Designing a minibinder against a pyridoxamine 5'-phosphate oxidase family protein

A protein surface that mixes arginines, acidic side chains and a little exposed hydrocarbon poses an awkward problem. Water already suits the charged groups, so a binder must offer them well-placed partners while covering the greasy parts between them. This was the situation at a site on a pyridoxamine 5'-phosphate oxidase family protein from Yinghuangia sp. ASG 101.

Target sequence: MACDGSPVRLPRLMEASDTEAWRLLDRTEYGHAVVTLHGFPAVRPAGHLLDHDSLVVRTALPPDLLTTAGDRPSPLAYHVHEIDPTSGNGWEVTVLGLAEPIADPRAEARYRVSLPGWTHGHYDTVLRLHPHTVTGFRLGHPLSLVPDACPVGVR

Starting binder, 69 residues: SSALEEDFGGDPEEIFNEVIGDIRKLKDPEKKRRYIRYSQREARQLLARDPNNPAVQKALRELDALARQ

This is the structural model for those sequences.
Amino acid sequence: MACDGSPVRLPRLMEASDTEAWRLLDRTEYGHAVVTLHGFPAVRPAGHLLDHDSLVVRTALPPDLLTTAGDRPSPLAYHVHEIDPTSGNGWEVTVLGLAEPIADPRAEARYRVSLPGWTHGHYDTVLRLHPHTVTGFRLGHPLSLVPDACPVGVR
Amino acid sequence: SSALEEDFGGDPEEIFNEVIGDIRKLKDPEKKRRYIRYSQREARQLLARDPNNPAVQKALRELDALARQ
Repeated sequence: MACDGSPVRLPRLMEASDTEAWRLLDRTEYGHAVVTLHGFPAVRPAGHLLDHDSLVVRTALPPDLLTTAGDRPSPLAYHVHEIDPTSGNGWEVTVLGLAEPIADPRAEARYRVSLPGWTHGHYDTVLRLHPHTVTGFRLGHPLSLVPDACPVGVR
Repeated sequence: SSALEEDFGGDPEEIFNEVIGDIRKLKDPEKKRRYIRYSQREARQLLARDPNNPAVQKALRELDALARQ
């Protein structure tokens, strides 16, 4: 209940610009990769960093699932968020694009040194995600710059 | 040397020198701390397998010095 007894409104999803979405990705370290396995979505934790106009993503997926060397890149969604479930405040960013394994072992090692990672079985793969679509949202309440003026009055 | 390089994906000396060089060029302090931290972890993991590797020992000392700045 709000201070005046009114029901608390649910937080809203408010669109963020592409520039803000990329800035949020740049200041964060990890998220989740979503791929299609046997016709269904699979979700894996992943570390990320921005490299020019692409994301480098480290995740526990078999490299041949996404491409073989010389084959076409595979669809991938990458999602990052920071949400306080108590207040509902936060943000989320989703990047949709095509991903391919980094074939050069030296380049892969350089990126791996700079990324958090998780393994599943033997898999620890570094991918390049070429974005097609970036979608960002801020979560919370549009500012009311006029507070309810109900101080909870103990000192 | 050959076995460590194959597992790691290359020569650790060359790779850490390049990564440390990139870290020194970073202007954003939060990014700098992140990449130092992950690089330190990787260096420590390599030293757990090869404790007397001089290139990795040197890389870790450089990363530790960067972390104190």

All structures and binding changes described here came from computational prediction, with nothing measured at the bench.

In the starting model, the binder's second helix lay against a target helix carrying Arg106, Arg110 and Val113. Its third helix reached the target's Ser114, Leu115 and Pro116, along with an acidic patch at Asp26 and Glu29. Each round made replacements in the best design so far, the parent sequence, and was judged against it.

Round 1 made K31R/R34N in the binder's third helix. Lys31 had formed a salt bridge with the target's Asp26, while Arg34 had hydrogen bonded to the backbone of Asp26 and Arg27 and rested against Glu29. The pair was predicted to be advantageous and was carried forward. Arg31 now bonded to the Asp26 backbone, lay against Arg27 and paired with Glu29. Asn34 hydrogen bonded to Glu29, which also gained contact with binder Tyr35. Fuller engagement of Glu29 may have helped, but neither replacement could be credited alone.

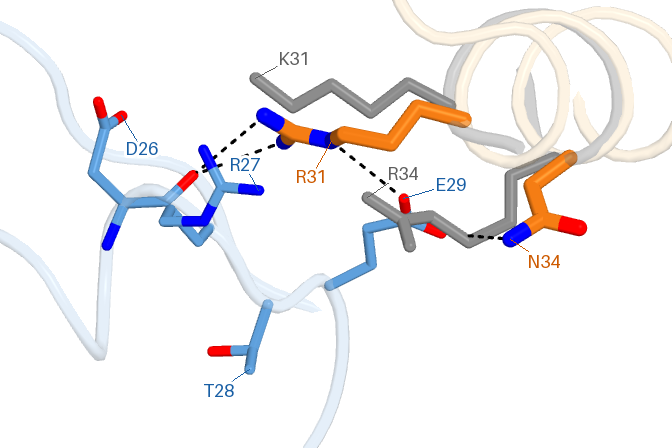
K31R/R34N near target Asp26, Arg27, Thr28 and Glu29, with the old binder laid onto the new pose, old side chains in gray, new ones in orange and target residues in blue. These views use one predicted model apiece and draw its polar contacts as dashes; some don't hold up in repeat predictions, and the text doesn't count them.

Round 2 tried R31D/S39I, changing that new arginine and a third-helix serine that hydrogen bonded to the backbone of target Val113. The modelled interface deteriorated severely, and no reliable pose emerged. Aspartate could have been repelled by the acidic patch, and isoleucine could have crowded the target backbone.

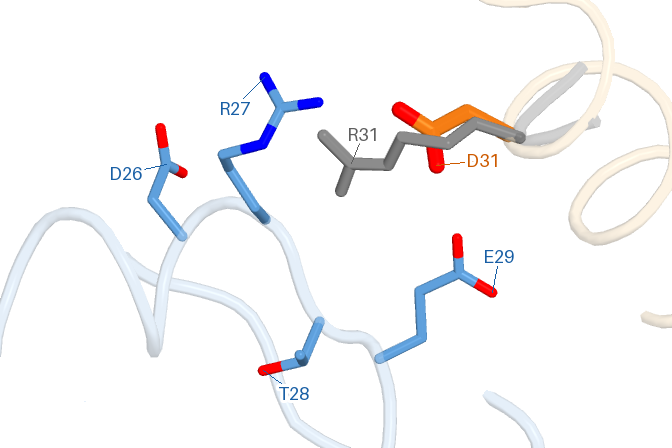
R31D laid onto the parent's pose, near target Asp26, Arg27, Thr28 and Glu29.

Round 3 combined E14D/Y38V. Binder Glu14, in the second helix, had a salt bridge to target Arg106. Binder Tyr38, in the third, hydrogen bonded to target Glu29 and packed against it, Ser114, Leu115 and Pro116. The variant was a far poorer predicted binder. Asp14 only grazed Arg106, while Val38 kept the same neighbors but lost the hydrogen bond. Nearby, binder Arg31 shifted from Glu29 to Asp26, and binder Glu30 paired with target Arg27. Either shortened side chain might have been responsible.

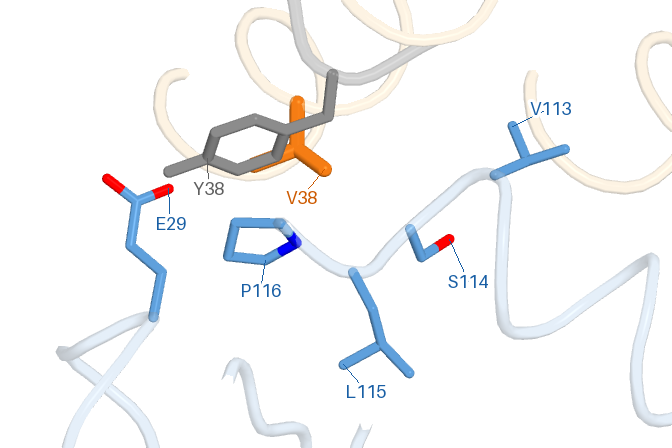
Y38V with target Glu29, Val113, Ser114, Leu115 and Pro116.

Round 4 introduced E42G. The binder's Glu42, in the third helix, formed a salt bridge with Arg58 on a target strand and packed against Arg112 and Val113. The replacement was predicted to be highly damaging, leaving the binder's placement uncertain. Glycine offered neither charge nor side-chain packing, and may also have loosened the helix.

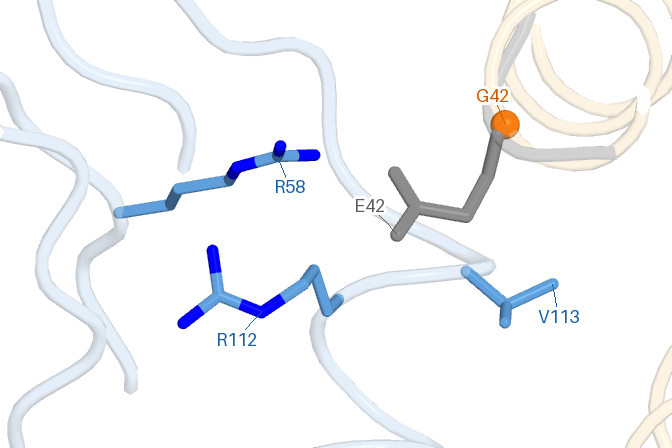
E42G laid onto the parent's pose, beside target Arg58, Arg112 and Val113.

Round 5 changed the same Arg58 partner through E42D. This variant badly underperformed in silico, also without a credible pose. Charge alone was evidently insufficient: with one methylene fewer, aspartate probably could not both reach the target's arginine and cover Val113.

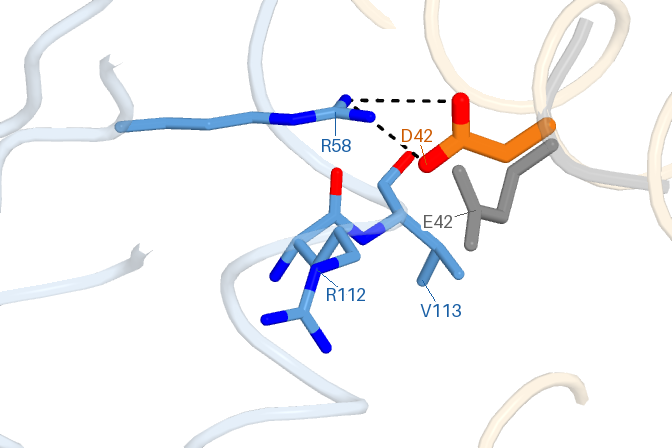
E42D with target Arg58, Arg112 and Val113.

In round 6, F16Y added a hydroxyl to a second-helix ring that rested on the target's Val113. The modelled interface deteriorated sharply, and the complex could not be placed with confidence. The hydroxyl may have been forced into a tight, nonpolar space, either at the interface or within the binder.

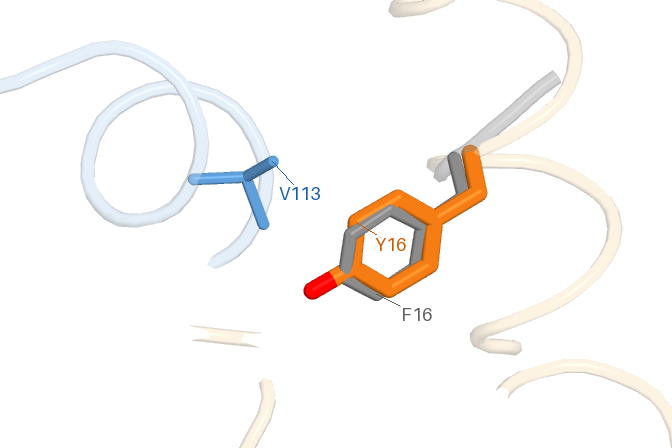
F16Y laid onto the parent's pose, next to target Val113.

Round 7 made R41K in the third helix, where binder Arg41 only brushed target Gly117. The result was a much poorer predicted binder with no dependable pose. So slight a contact did not explain the loss, although arginine can donate hydrogen bonds over a broader span than lysine.

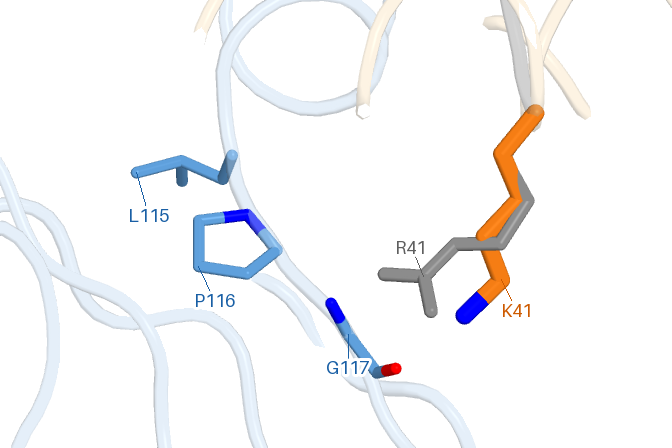
R41K laid onto the parent's pose, near target Leu115, Pro116 and Gly117.

Round 8 paired F16V/R31N, altering the binder's ring on target Val113 and its arginine at target Asp26, Arg27 and Glu29. Together they were predicted to be very damaging, and no convincing complex formed. Both new side chains were shorter and may have fallen short of their partners, but their effects could not be separated.

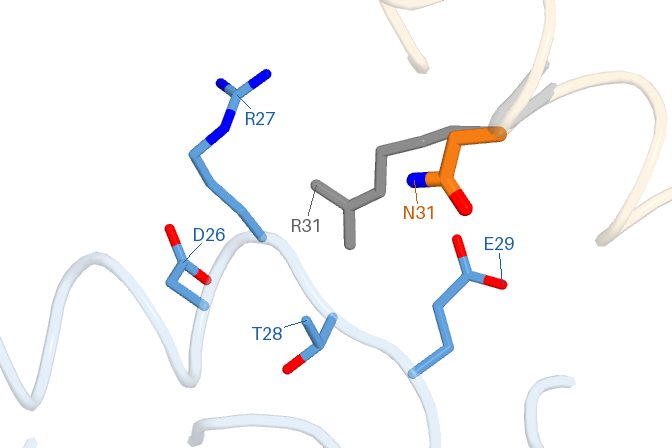
R31N laid onto the parent's pose, near target Asp26, Arg27, Thr28 and Glu29.

Round 9 tested E18M/Y38F. Binder Glu18, in the second helix, formed salt bridges with target Arg106 and Arg110, while the hydroxyl of binder Tyr38 bonded to target Glu29. The variant underperformed heavily in silico and lacked a trustworthy pose. Each replacement removed a polar group that had a partner, so either was a plausible cause.

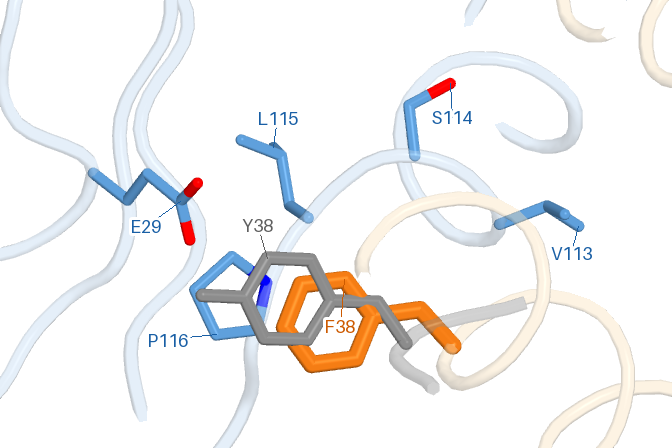
Y38F with target Glu29, Val113, Ser114, Leu115 and Pro116.

Round 10 took E14D alone, shortening the binder glutamate that paired with target Arg106. It was predicted to be tolerated, with about the same result as the parent sequence, which stayed in place. Asp14 hardly reached Arg106, so this salt bridge seemed dispensable, perhaps because binder Glu18 served the same arginine. That pointed to Y38V as the main problem in round 3.

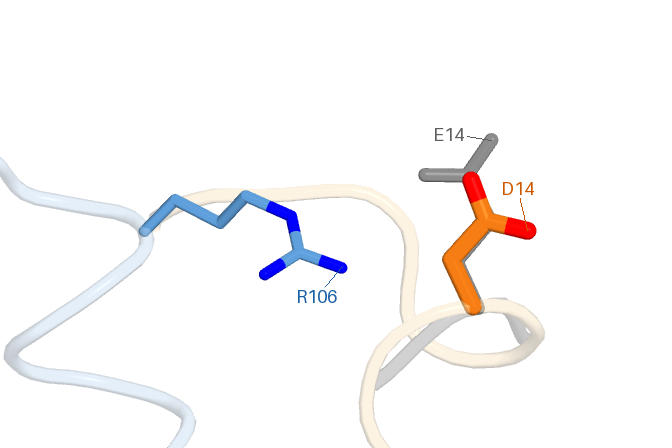
E14D with target Arg106.

Round 11 made V19S/D22E in the binder's second helix. Val19 packed against the target's Arg110 and Val113, and Asp22 had a salt bridge to Arg110. The modelled interface deteriorated greatly, with no well-defined pose. Serine would have given up nonpolar contact, and the longer glutamate might have misplaced its charge.

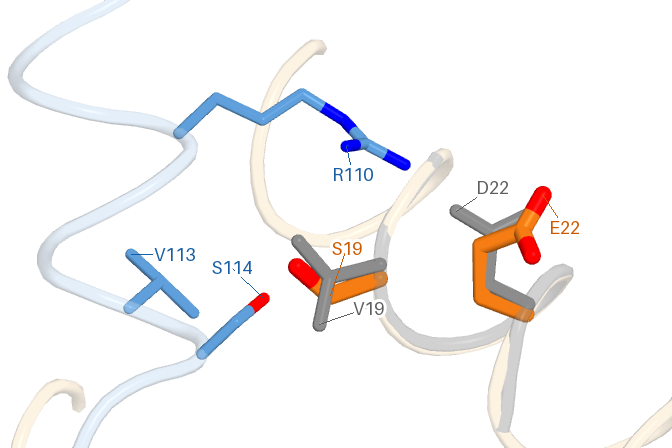
V19S/D22E laid onto the parent's pose, near target Arg110, Val113 and Ser114.

Round 12 introduced Y35K in the third helix, where the binder's tyrosine lay against target Glu29 and Ser114. This variant outperformed the parent sequence in silico and took its place. Lys35 hydrogen bonded to the Ser114 backbone, while binder Val19 lost its contact with target Arg110. A flexible amine probably suited the backbone carbonyl and the acidic surroundings better than a bulky ring had.

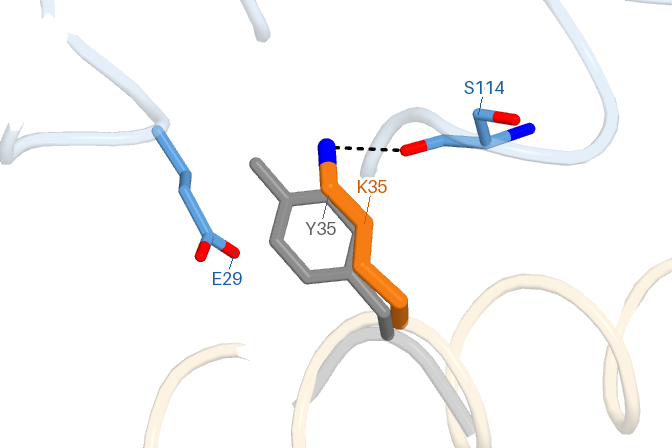
Y35K with target Glu29 and Ser114.

Round 13 made G9S in the loop between the binder's first two helices. Gly9 shared a backbone-to-backbone hydrogen bond with target Arg106. The serine version was a far poorer predicted binder. That bond disappeared, and Ser9 made only glancing contact with target Pro105, Arg106 and Ala109. Glycine likely allowed a close approach or a backbone turn that a side chain hindered.

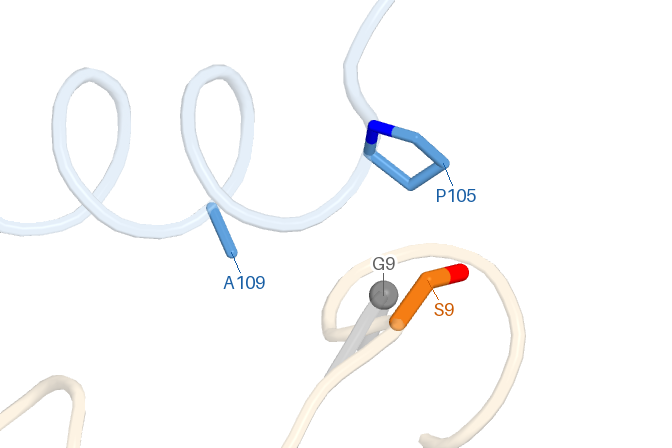
G9S with target Pro105 and Ala109.

Round 14 tried E42Q. Besides pairing with target Arg58 and packing on Arg112 and Val113, binder Glu42 sat near the like charge of target Asp124. The replacement was predicted to be damaging, though less drastically than glycine or aspartate had been. Gln42 kept the packing but lost the salt bridge. Attraction to Arg58 apparently outweighed any repulsion from Asp124, and the three variants together suggested that length and charge both mattered.

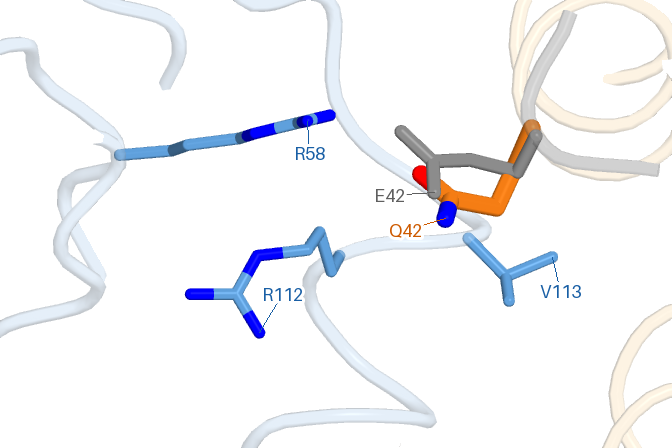
E42Q with target Arg58, Arg112 and Val113.

Round 15 made Y38R, replacing the binder ring that spanned target Glu29, Ser114, Leu115 and Pro116. It underperformed by a wide margin in silico and gave no reliable pose. Arginine could in principle have paired with Glu29, but this spot seemed to favor a ring and a hydroxyl together, which valine and phenylalanine had also failed to supply.

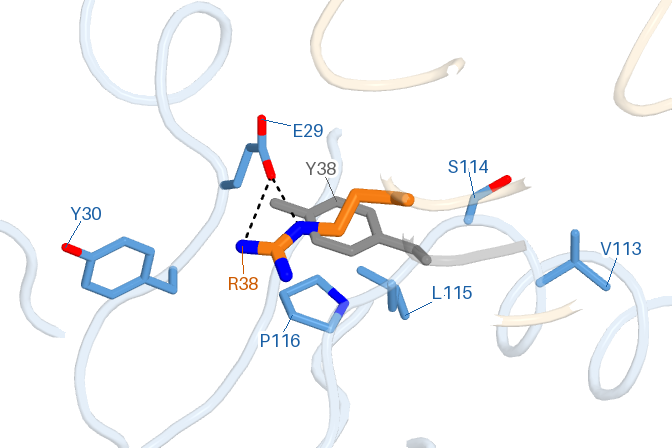
Y38R with target Glu29, Tyr30, Val113, Ser114, Leu115 and Pro116.

Round 16 combined E18M/R31M. Binder Glu18 bridged target Arg106 and Arg110, and binder Arg31 at this stage bonded to the backbone of target Asp26. The pair was predicted to be tolerated, with no clear gain, so it was not kept. Met18 packed against Arg110, and Met31 against target Arg27 and Glu29. Binder Val19 regained contact with Arg110, and binder Lys35 formed a salt bridge with Glu29. These contacts may have offset the lost polar ones. The result also cast suspicion on Y38F in round 9, although the backgrounds differed.

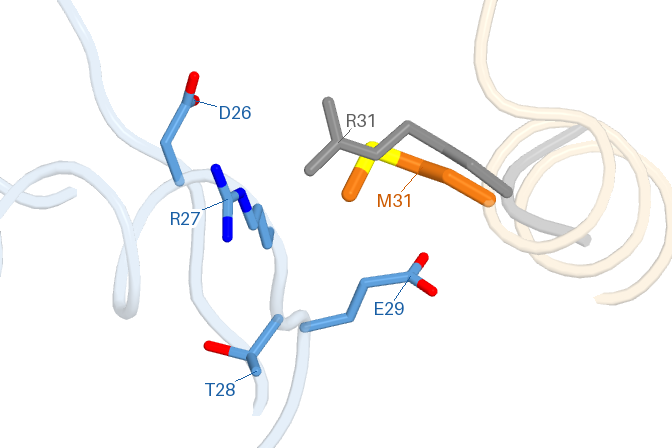
R31M with target Asp26, Arg27, Thr28 and Glu29.

Round 17 made V19L/K35Y. Binder Val19 rested on target Val113, and binder Lys35 bonded to the backbone of target Ser114. The modelled interface deteriorated steeply, and the pose became uncertain. Restoring Tyr35 merely recreated the round 1 design, which had docked well, so leucine was the likely main cause. It may have been too large for the space beside Val113.

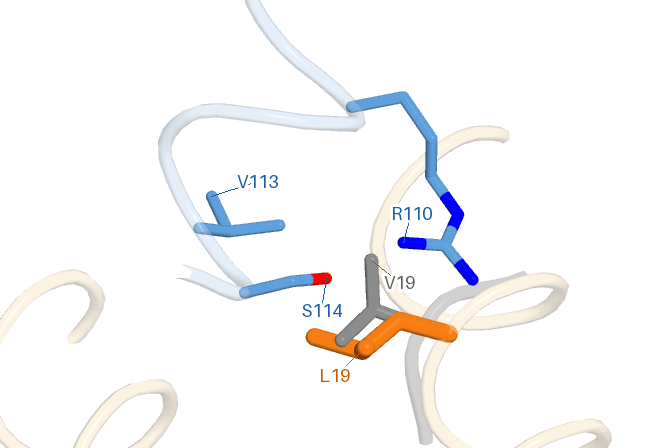
V19L with target Arg110, Val113 and Ser114.

The best design overall was the one from round 12, carrying K31R/R34N/Y35K. It was a better predicted binder than the start, with a confidently modelled interface.

Final sequence: SSALEEDFGGDPEEIFNEVIGDIRKLKDPERKRNKIRYSQREARQLLARDPNNPAVQKALRELDALARQ

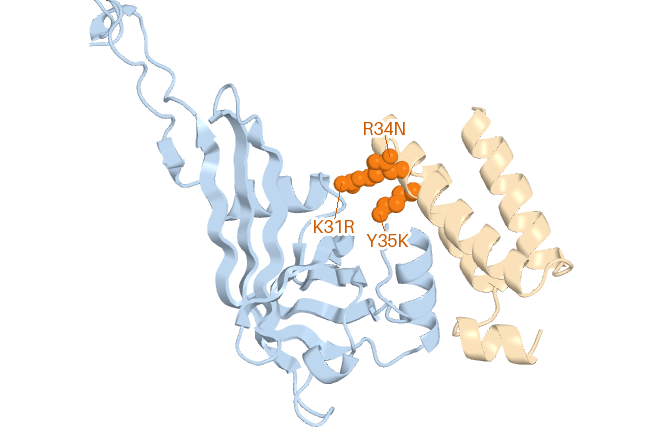
The whole final complex, with the target in pale blue, the binder in pale orange and side chains that differ from the start as orange spheres.

The predictions favored a close nonpolar fit around the target's Val113, provided by binder Phe8, Phe16 and Val19, with Ile15 on the neighboring helix surface. Every variant that changed size or polarity at binder position 16 or 19 fared poorly. Also favored were tyrosine at binder position 38, to cover target Ser114 through Pro116 and bond to Glu29, and glutamate at 42, long and charged enough to pair with target Arg58. Glycine at 9 and arginine at 41 were best left alone, and lysine was preferred to tyrosine at 35.

Near the target's acidic patch, the models favored binder Arg31 with Asn34. Methionine at 31 was accepted as part of a pair, whereas short polar residues there appeared only in poorly performing pairs. The binder's salt bridges from positions 14 and 18 looked more negotiable, while Ser39 and Asp22 were never changed alone. Above all, the predictions argued against assuming that a similar side chain would do, since one added hydroxyl or one missing methylene was enough to unsettle the modelled complex.